Nanobody design against a YciI family protein from Leucobacter aridicollis

Target sequence: MDQPAQKSNLMHILRLEYTGAESEAEPHITGHVDYLERNHARGVFLISGQTVPTEHGGVIIATGVSRREIEAISQTDPFVVAGVGRYTVTTFECGRVSSAVAL

Starting nanobody (numbered sequentially along the chain): QVQLQESGGGLVQPGGSLRLSCAASGSTISTYLLGWYRQDPGKGRELVALINTEGDTSYAGSVKGRFTISRDNAKNTVYLEMSSLKPEDTAVYYCNALRVDDDGTEYDFWGQGTQVTVSS

In silico complex, binder last:
């Protein structure tokens, strides 16, 4: 018997912070960018960018997966694997969306 | 290792319906995030729909309300029900299975694709 489809309104904010100096992440930037590009192509990452100023890390907005799944995905980040970055995840129900945003 | 095989594609008139199936072998899909993607010749693949291990779904805006993804873990199969088909839905449709283990290892498998053509 087919499992019925369920609509998901969950979104996740992934807040990346450096564990030390921003420069310590430099050797891992290429892998980090690949990780971002792959997950954007999967449709899981919708928006990502560096903080302003950049030493405070980055932000990713994600969808289409559970809290547990997005936490597992975040652990694939080469910054995390190398110990130069870590994530805090906030999960929320998407309530209001401007008509200017295509979700 | 998971092996995926899509079926159910074909030629259909605008406004018509098709049901795509993706049968998995080699391992159970119960722990995988499953998805359907589509690709026009010469372009990149685009997300159509996702269904996670808990059954939550996500859809591209262009197909929302017309397409439904579902999973049947007992049959090791993921489905895409397509209705109100339009010529712009013409593409090769691929299924995908992704699992990320606690140690960060990714298992990411793709099918070979099935052609959907929407034309008079």
């Amino acid at each position: 018997m087919d499992q019925p489809a369920q609509k998901s309104n969950l979104m996740h904010i992934l807040r990346l912070e450096y564990t030390g100096a921003e420069s310590e992440a430099e050797p891992h930037i290429t892998g980090h960018v690949d990780y971002l590009e792959r997950n954007h192509a999967r449709g899981v990452f919708l928006i990502s960018g560096q903080t302003v100023p950049t030493e405070h890390g980055g932000v990713i907005i994600a969808t289409g997966v559970s809290r547990r799944e997005i936490e597992a995905i975040s652990q694939t980040d080469p910054f995390v694997v190398a110990g130069v970055g870590r994530y805090t995840v906030t999960t929320f129900e998407c309530g209001r969306v401007s008509s200017a945003v295509a979700l | 290792q998971v092996q995926l095989q899509e079926s159910g594609g074909g030629l259909v008139q605008p406004g018509g319906s098709l049901r795509l199936s993706c049968a998995a072998s080699g391992s159970t899909i119960s722990t995988y995030l499953l998805g359907w993607y589509r690709q026009d010749p010469g372009k990149g693949r685009e997300l159509v729909a996702l269904i996670n291990t808990e059954g939550d779904t996500s859809y591209a805006g262009s197909v929302k309300g017309r397409f439904t993804i579902s999973r049947d873990n007992a049959k090791n199969t993921v489905y895409l029900e397509m209705s109100s088909l339009k010529p712009e839905d013409t593409a090769v449709y691929y299924c995908n299975a992704l699992r990320v283990d606690d140690d960060g290892t990714e298992y990411d498998f793709w099918g070979q694709g099935t052609q959907v053509t929407v034309s008079s």

All structures and binding outcomes here were predicted by computer rather than measured.

Trial 1. L33T/L50I/E106L changed a residue in each CDR of the starting design, the running best at the outset. L33 (CDR1) had rested against target V65, and L50 (CDR2) had grazed target R42, V44 and G64. E106 (CDR3) had formed salt bridges with target R38 and R42 and lain against T76. The call for L33T/L50I/E106L: predicted binding was sharply down. The variant could not be placed reliably on the target, and the edits were dropped. Removing an acid from beside the target's arginines was a plausible cost, though the other edits could have contributed.

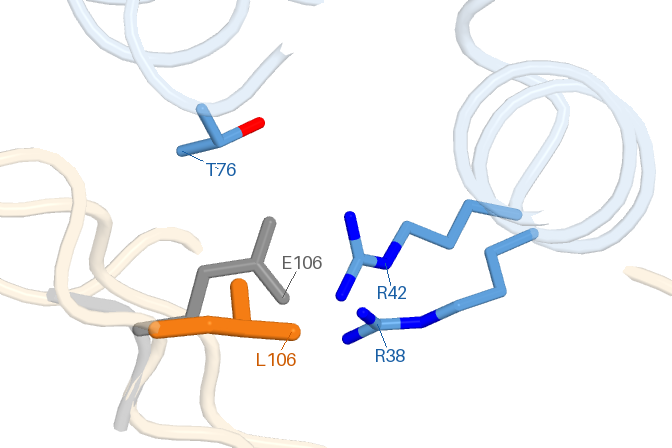
E106L near target R38, R42 and T76, with the variant laid onto the earlier pose, the old side chain in gray, the new one in orange and target residues in blue. Dashes in these pictures mark polar contacts in a single prediction; the text counts only contacts that most of the models share.

Trial 2. D56Q replaced a CDR2 aspartate that had leaned on S8, in a loop near the target's N-terminus. All told, the D56Q variant was predicted to bind no differently from the running best. Q56 kept the contact with target S8, suggesting that it needed neither a negative charge nor a particularly short side chain. The edit was not kept.

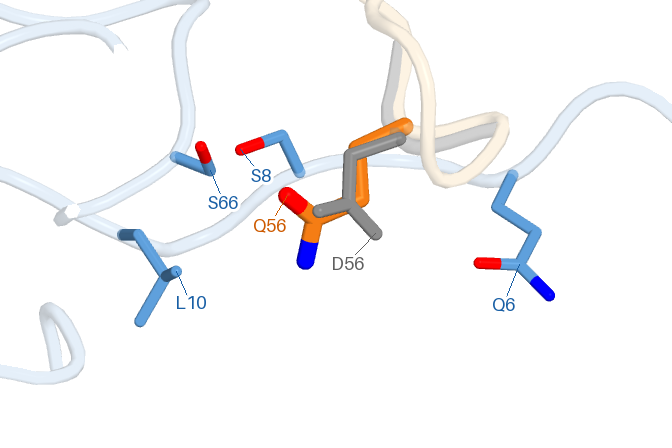
D56Q with target Q6, S8, L10 and S66.

Trial 3. N52K/D56S/T57D altered CDR2. N52 had sat against the target's helical E69 and hydrogen-bonded to it, while D56 had touched target S8. T57 had lain along target A5 and Q6, with backbone hydrogen bonds to Q6 and S8. By prediction, N52K/D56S/T57D likely made the nanobody a far looser binder than the running best. No dependable binding arrangement emerged, and the edits were discarded. Lysine could in principle have paired with target E69, but it may have been too long to stand in for asparagine. Its effect could not be separated from the others.

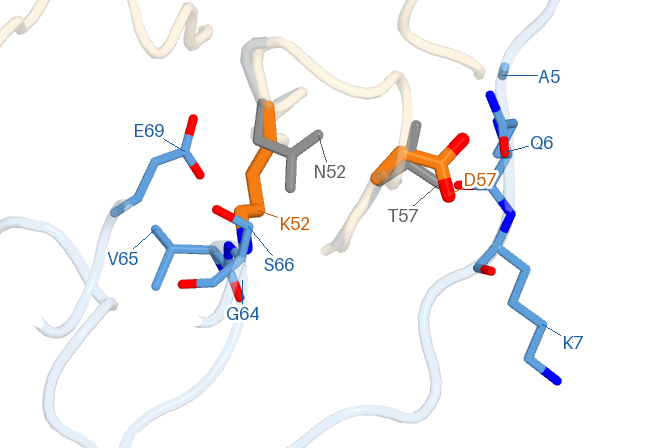
N52K and T57D laid onto the earlier pose, near target A5, Q6, K7, V65 and E69.

Trial 4. T53Y put an aromatic ring in CDR2, where threonine had hydrogen-bonded to target E69 through both its backbone and its side chain. Entry for T53Y against the target: a large predicted regression from the running best. The model found no convincing placement, and T53 stayed. Tyrosine also has a hydroxyl, but carries it far from the backbone, so it probably could not reproduce threonine's close grip on the glutamate.

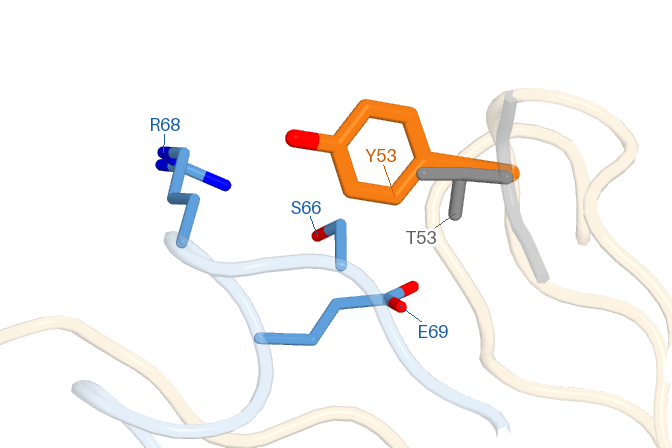
T53Y with target S66, R68 and E69.

Trial 5. L33R/G55E/D108G changed the charge of each CDR. L33 had touched target V65, G55 had made a backbone-to-backbone hydrogen bond with target Q6, and D108 had formed a salt bridge with target R42. It seemed from the prediction that L33R/G55E/D108G, placed in the running best, was highly unfavorable to binding. The complex was too uncertain to read contacts from, and the edits were dropped. Possible causes included a charge beside the target's valine, the loss of glycine's backbone freedom, and the removal of a partner for target R42.

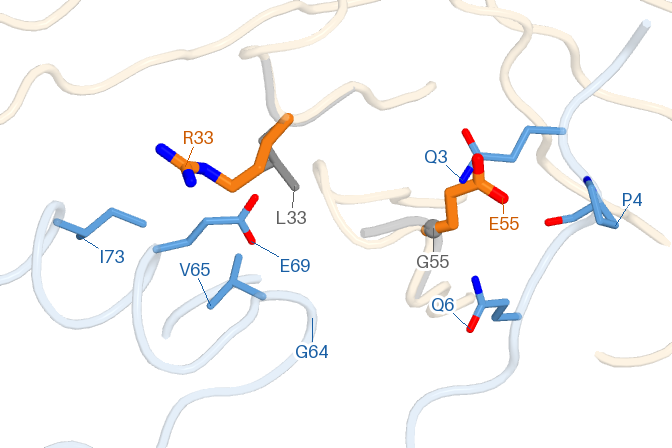
L33R and G55E laid onto the earlier pose, near target Q3, Q6, V65, E69 and I73.

Trial 6. L50I/N52L/E106W made an isomer swap at L50, which had only brushed target R42, V44 and G64, and replaced two polar residues. N52 had hydrogen-bonded to target E69, and E106 had paired with target R38 and R42 beside T76. In silico, the variant's affinity declined steeply relative to the running best. It had no well-defined position on the target and was set aside. Hydrophobic side chains at 52 and 106 would have left charged target groups without their partners, a likely but unisolated cause.

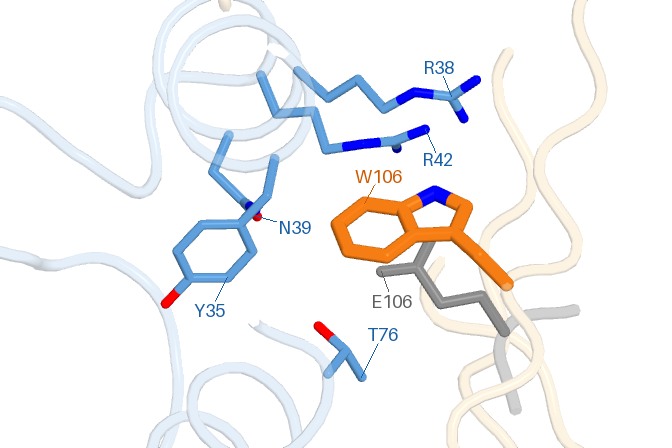
E106W with target Y35, R38, N39, R42 and T76.

Trial 7. T53L returned to the CDR2 threonine whose backbone and hydroxyl had both engaged target E69. The call for T53L: predicted binding was far down. Again no trustworthy complex formed, and the edit was not kept. Leucine is smaller than tyrosine but has no side-chain donor. Together, the two results suggested that position 53 needed a small residue with a hydroxyl near the backbone.

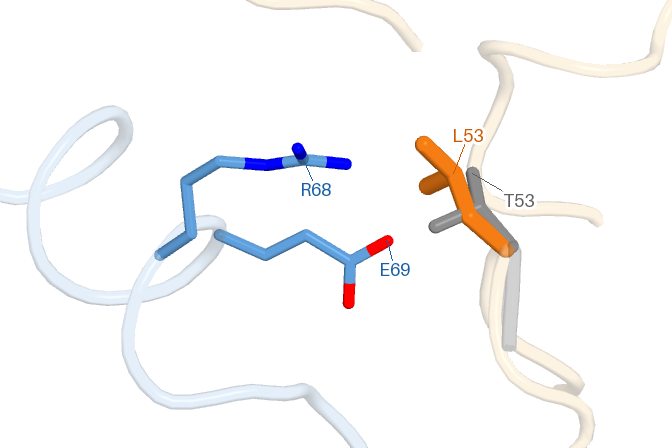
T53L with target R68 and E69.

Trial 8. L50F enlarged the CDR2 leucine that had only just reached target R42, V44 and G64. All told, the L50F variant was predicted to bind the target much more strongly, and it became the running best. F50 settled against V44 and V65 in the target's loops. Elsewhere, binder L33 moved from target V65 to E69, framework L47 met target R42, and D102 in CDR3 gained a salt bridge with target R68. The ring probably filled a hydrophobic space that leucine had left partly empty.

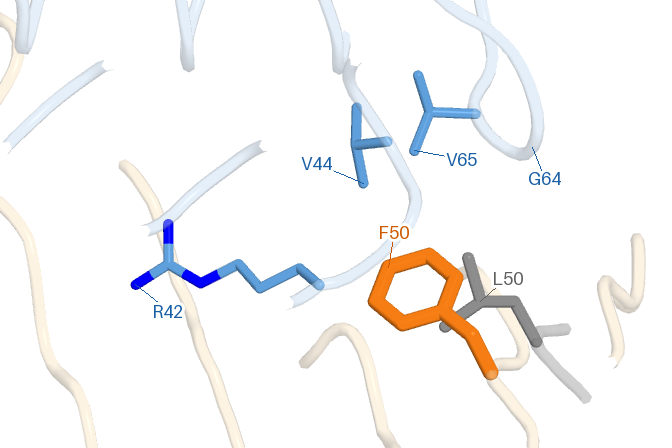
L50F with target R42, V44, G64 and V65.

Trial 9. G104P stiffened CDR3 at a glycine that had skimmed A72, Q75 and T76 on a target helix. G104P likely made the nanobody, in the prediction, a much looser binder than the running best. P104 did press against target Q75 and T76, but binder V100 lost target I73, and binder D102 lost its salt bridge with target R68. Proline's restricted backbone may have pulled the rest of this loop out of position. G104 was retained.

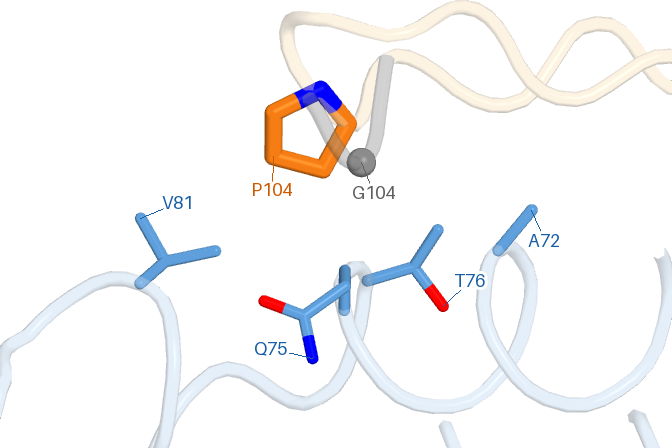
G104P with target A72, Q75, T76 and V81.

Trial 10. T28S/T31N/E54D was a set of conservative swaps. T28 and T31 in CDR1 had made no lasting contact with the target, and E54 in CDR2 had lightly touched target Q6 and S66. Entry for T28S/T31N/E54D against the target: a predicted regression from the running best. S28 and N31 remained without stable contacts, while D54 made a backbone hydrogen bond to target Q6. These contacts did not explain the decline. The edits were dropped.

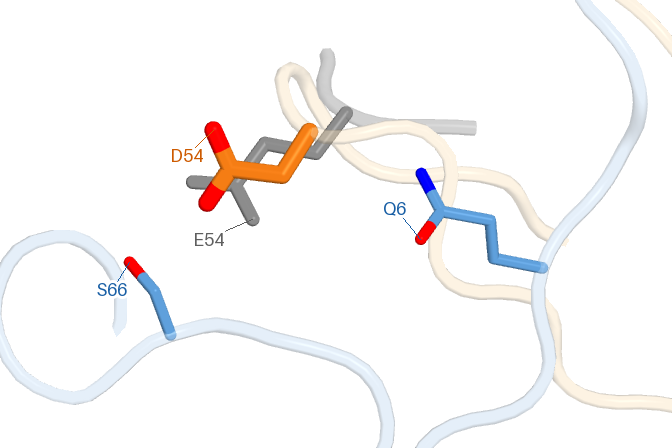
E54D with target Q6 and S66.

Trial 11. T53S/D56N/L98F edited CDR2 and CDR3. T53 had hydrogen-bonded to target E69, D56 by now only grazed target S8 and G64, and L98 had lain against target R42. It seemed that T53S/D56N/L98F, placed in the running best, was favorable to predicted binding, and all three edits were carried forward. S53 kept the side-chain bond to target E69, though not the backbone one. N56 sat against target S8, and F98 reached from target R42 to I73. Binder E106 gained a hydrogen bond to target T76, L33 returned from target E69 to V65, F50 traded target V65 for G43, and L47 left target R42. Serine's preserved hydroxyl and phenylalanine's wider reach both made chemical sense, but no edit could be credited alone.

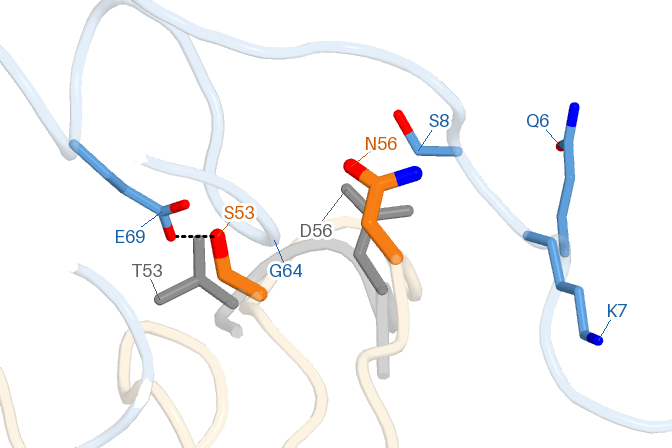
T53S and D56N with target Q6, K7, S8, G64 and E69.

Trial 12. G104P was tried in the new running best, where the CDR3 glycine had brushed only target T76. In silico, the G104P variant's affinity was on par with the running best. P104 again met target Q75 and T76, this time without the losses elsewhere. Binder D102 was already only marginally in touch with target R68, so there may have been less for proline to disturb. The edit was not kept.

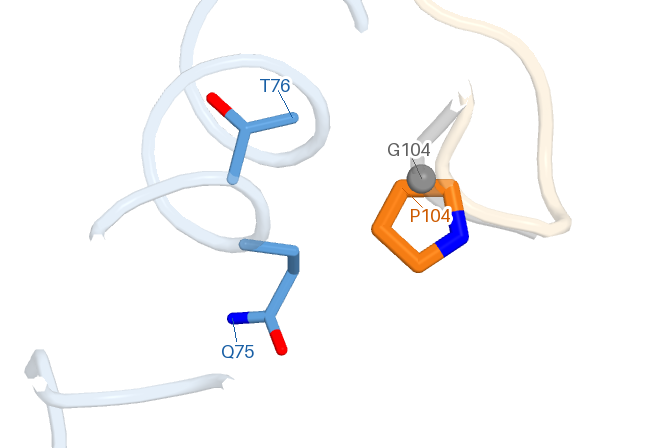
G104P with target Q75 and T76.

Trial 13. N52M/T57L/D102Q touched CDR2 and CDR3. N52 had lain against target V65 and E69, hydrogen-bonding to the latter. T57 retained only faint contact with target A5 and Q6, as did D102 with target R68. The call for N52M/T57L/D102Q: predicted binding was heavily down. The nanobody shifted on the target. M52 lay against target G43, V44 and G64, L57 had no steady partner, and Q102 rested on target R68. Binder S53 and E54 made backbone bonds to target G64, and F50 moved from target G43 to R42. Framework Y37 lost both its contact with target R42 and its hydrogen bond to that residue's backbone. Losing N52's bond to target E69 may have let the binder slide, although that edit was not isolated. All three were discarded.

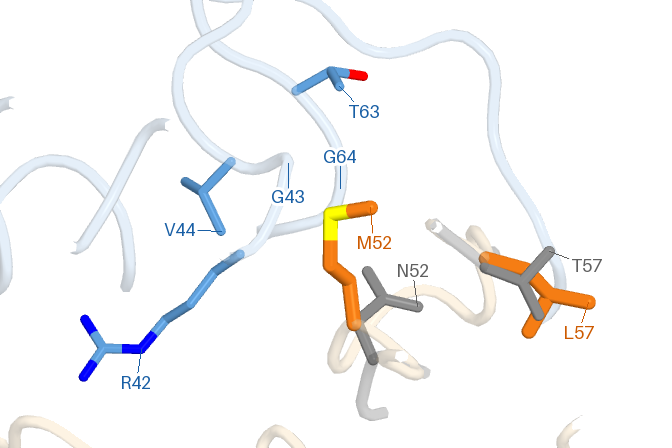
N52M and T57L, with the old binder laid onto the new pose, near target R42, G43, V44, T63 and G64.

Trial 14. F50W/V100Y/G104E enlarged three residues. F50 had covered target G43, V44 and G64. In CDR3, V100 had nestled against target A72, I73 and T76, and G104 had skimmed T76. All told, the F50W/V100Y/G104E variant was predicted to bind far more weakly. The model could not settle on a complex, and the edits were dropped. Positions 50 and 100 already fitted closely, so crowding at either was a reasonable guess.

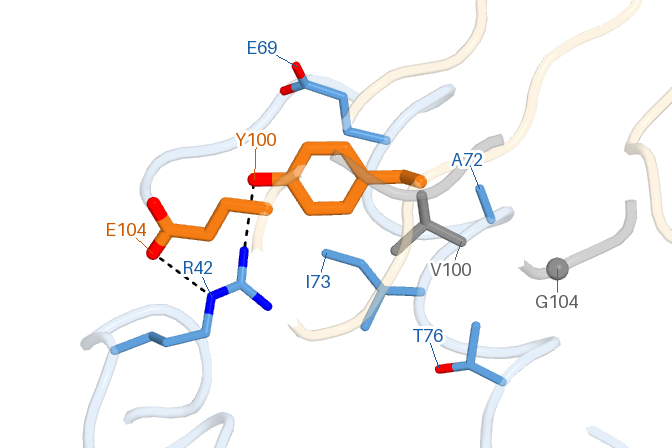
V100Y and G104E with target R42, E69, A72, I73 and T76.

Trial 15. F98M exchanged the CDR3 ring that had spanned target R42 and I73 for a flexible chain. By prediction, F98M likely made the nanobody a looser binder than the running best. M98 touched the same residues, while binder E106 gained a salt bridge with target R42 and lost its hydrogen bond and contact with target T76. A flat, rigid ring may have supported the arginine and the neighboring loop better. F98 stayed.

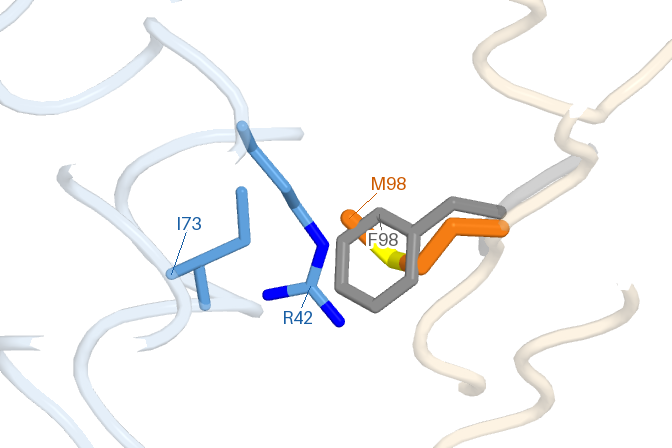
F98M with target R42 and I73.

Trial 16. E54D/S58T/G104P changed residues at the interface's edge. In CDR2, E54 had grazed target S66, and S58 had grazed target T63 and G64. In CDR3, G104 had brushed target T76. Entry for E54D/S58T/G104P against the target: a predicted improvement on the running best, and the edits were kept. D54 and T58 remained in light contact with target S66 and G64, respectively, while P104 lay against target Q75 and T76. Proline alone had made no difference in this background, so the gain probably involved the CDR2 edits or the combination. The contacts did not show how.

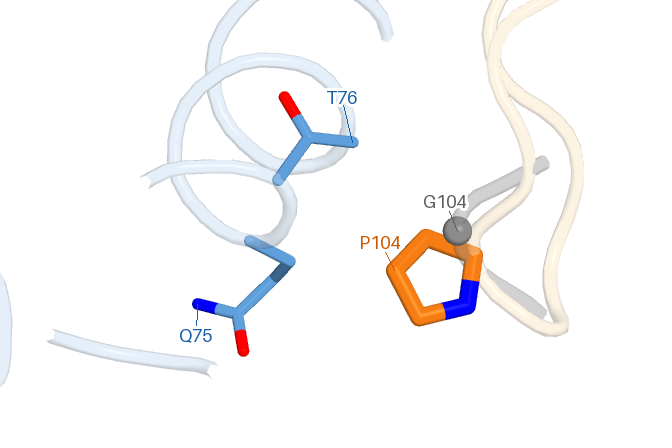
G104P with target Q75 and T76.

The best design overall came from trial 16 and carried L50F/T53S/E54D/D56N/S58T/L98F/G104P. It was predicted to bind far better than the start, with a confidently modelled interface.

Final nanobody: QVQLQESGGGLVQPGGSLRLSCAASGSTISTYLLGWYRQDPGKGRELVAFINSDGNTTYAGSVKGRFTISRDNAKNTVYLEMSSLKPEDTAVYYCNAFRVDDDPTEYDFWGQGTQVTVSS

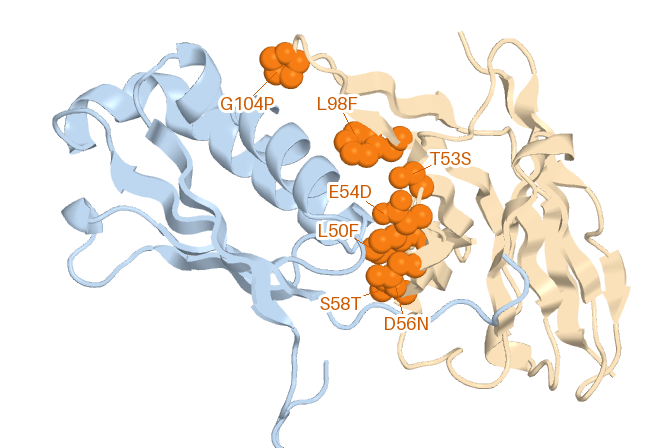
The whole final complex, with the target in pale blue, the binder in pale orange and side chains that differ from the start as orange spheres.

For this target, the predictions favored a hydrophobic core of contacts flanked by polar anchors. Phenylalanine at binder position 50, covering target G43, V44 and G64, gave the clearest single gain. Phenylalanine also did better than methionine at 98, against target R42 and I73. Binder L33 met target R42 and V65, and the compact V100 fitted against target A72, I73 and T76.

Target E69 was best served by short hydrogen-bond donors: asparagine at binder 52 and serine or threonine at 53. The target's arginines were matched by acids, with binder E106 pairing with R38 and bonding to T76, and binder D108 pairing with R42. Framework Y37 held the backbone of target R42. Binder position 56, beside target S8, accepted several polar residues, while proline at 104 was tolerated only in the later backgrounds.

The predictions argued most directly against large side chains at binder 53. They also disfavored variants that replaced N52, removed the acids at 106 or 108, or enlarged F50 and V100, though those edits were only ever tested alongside others.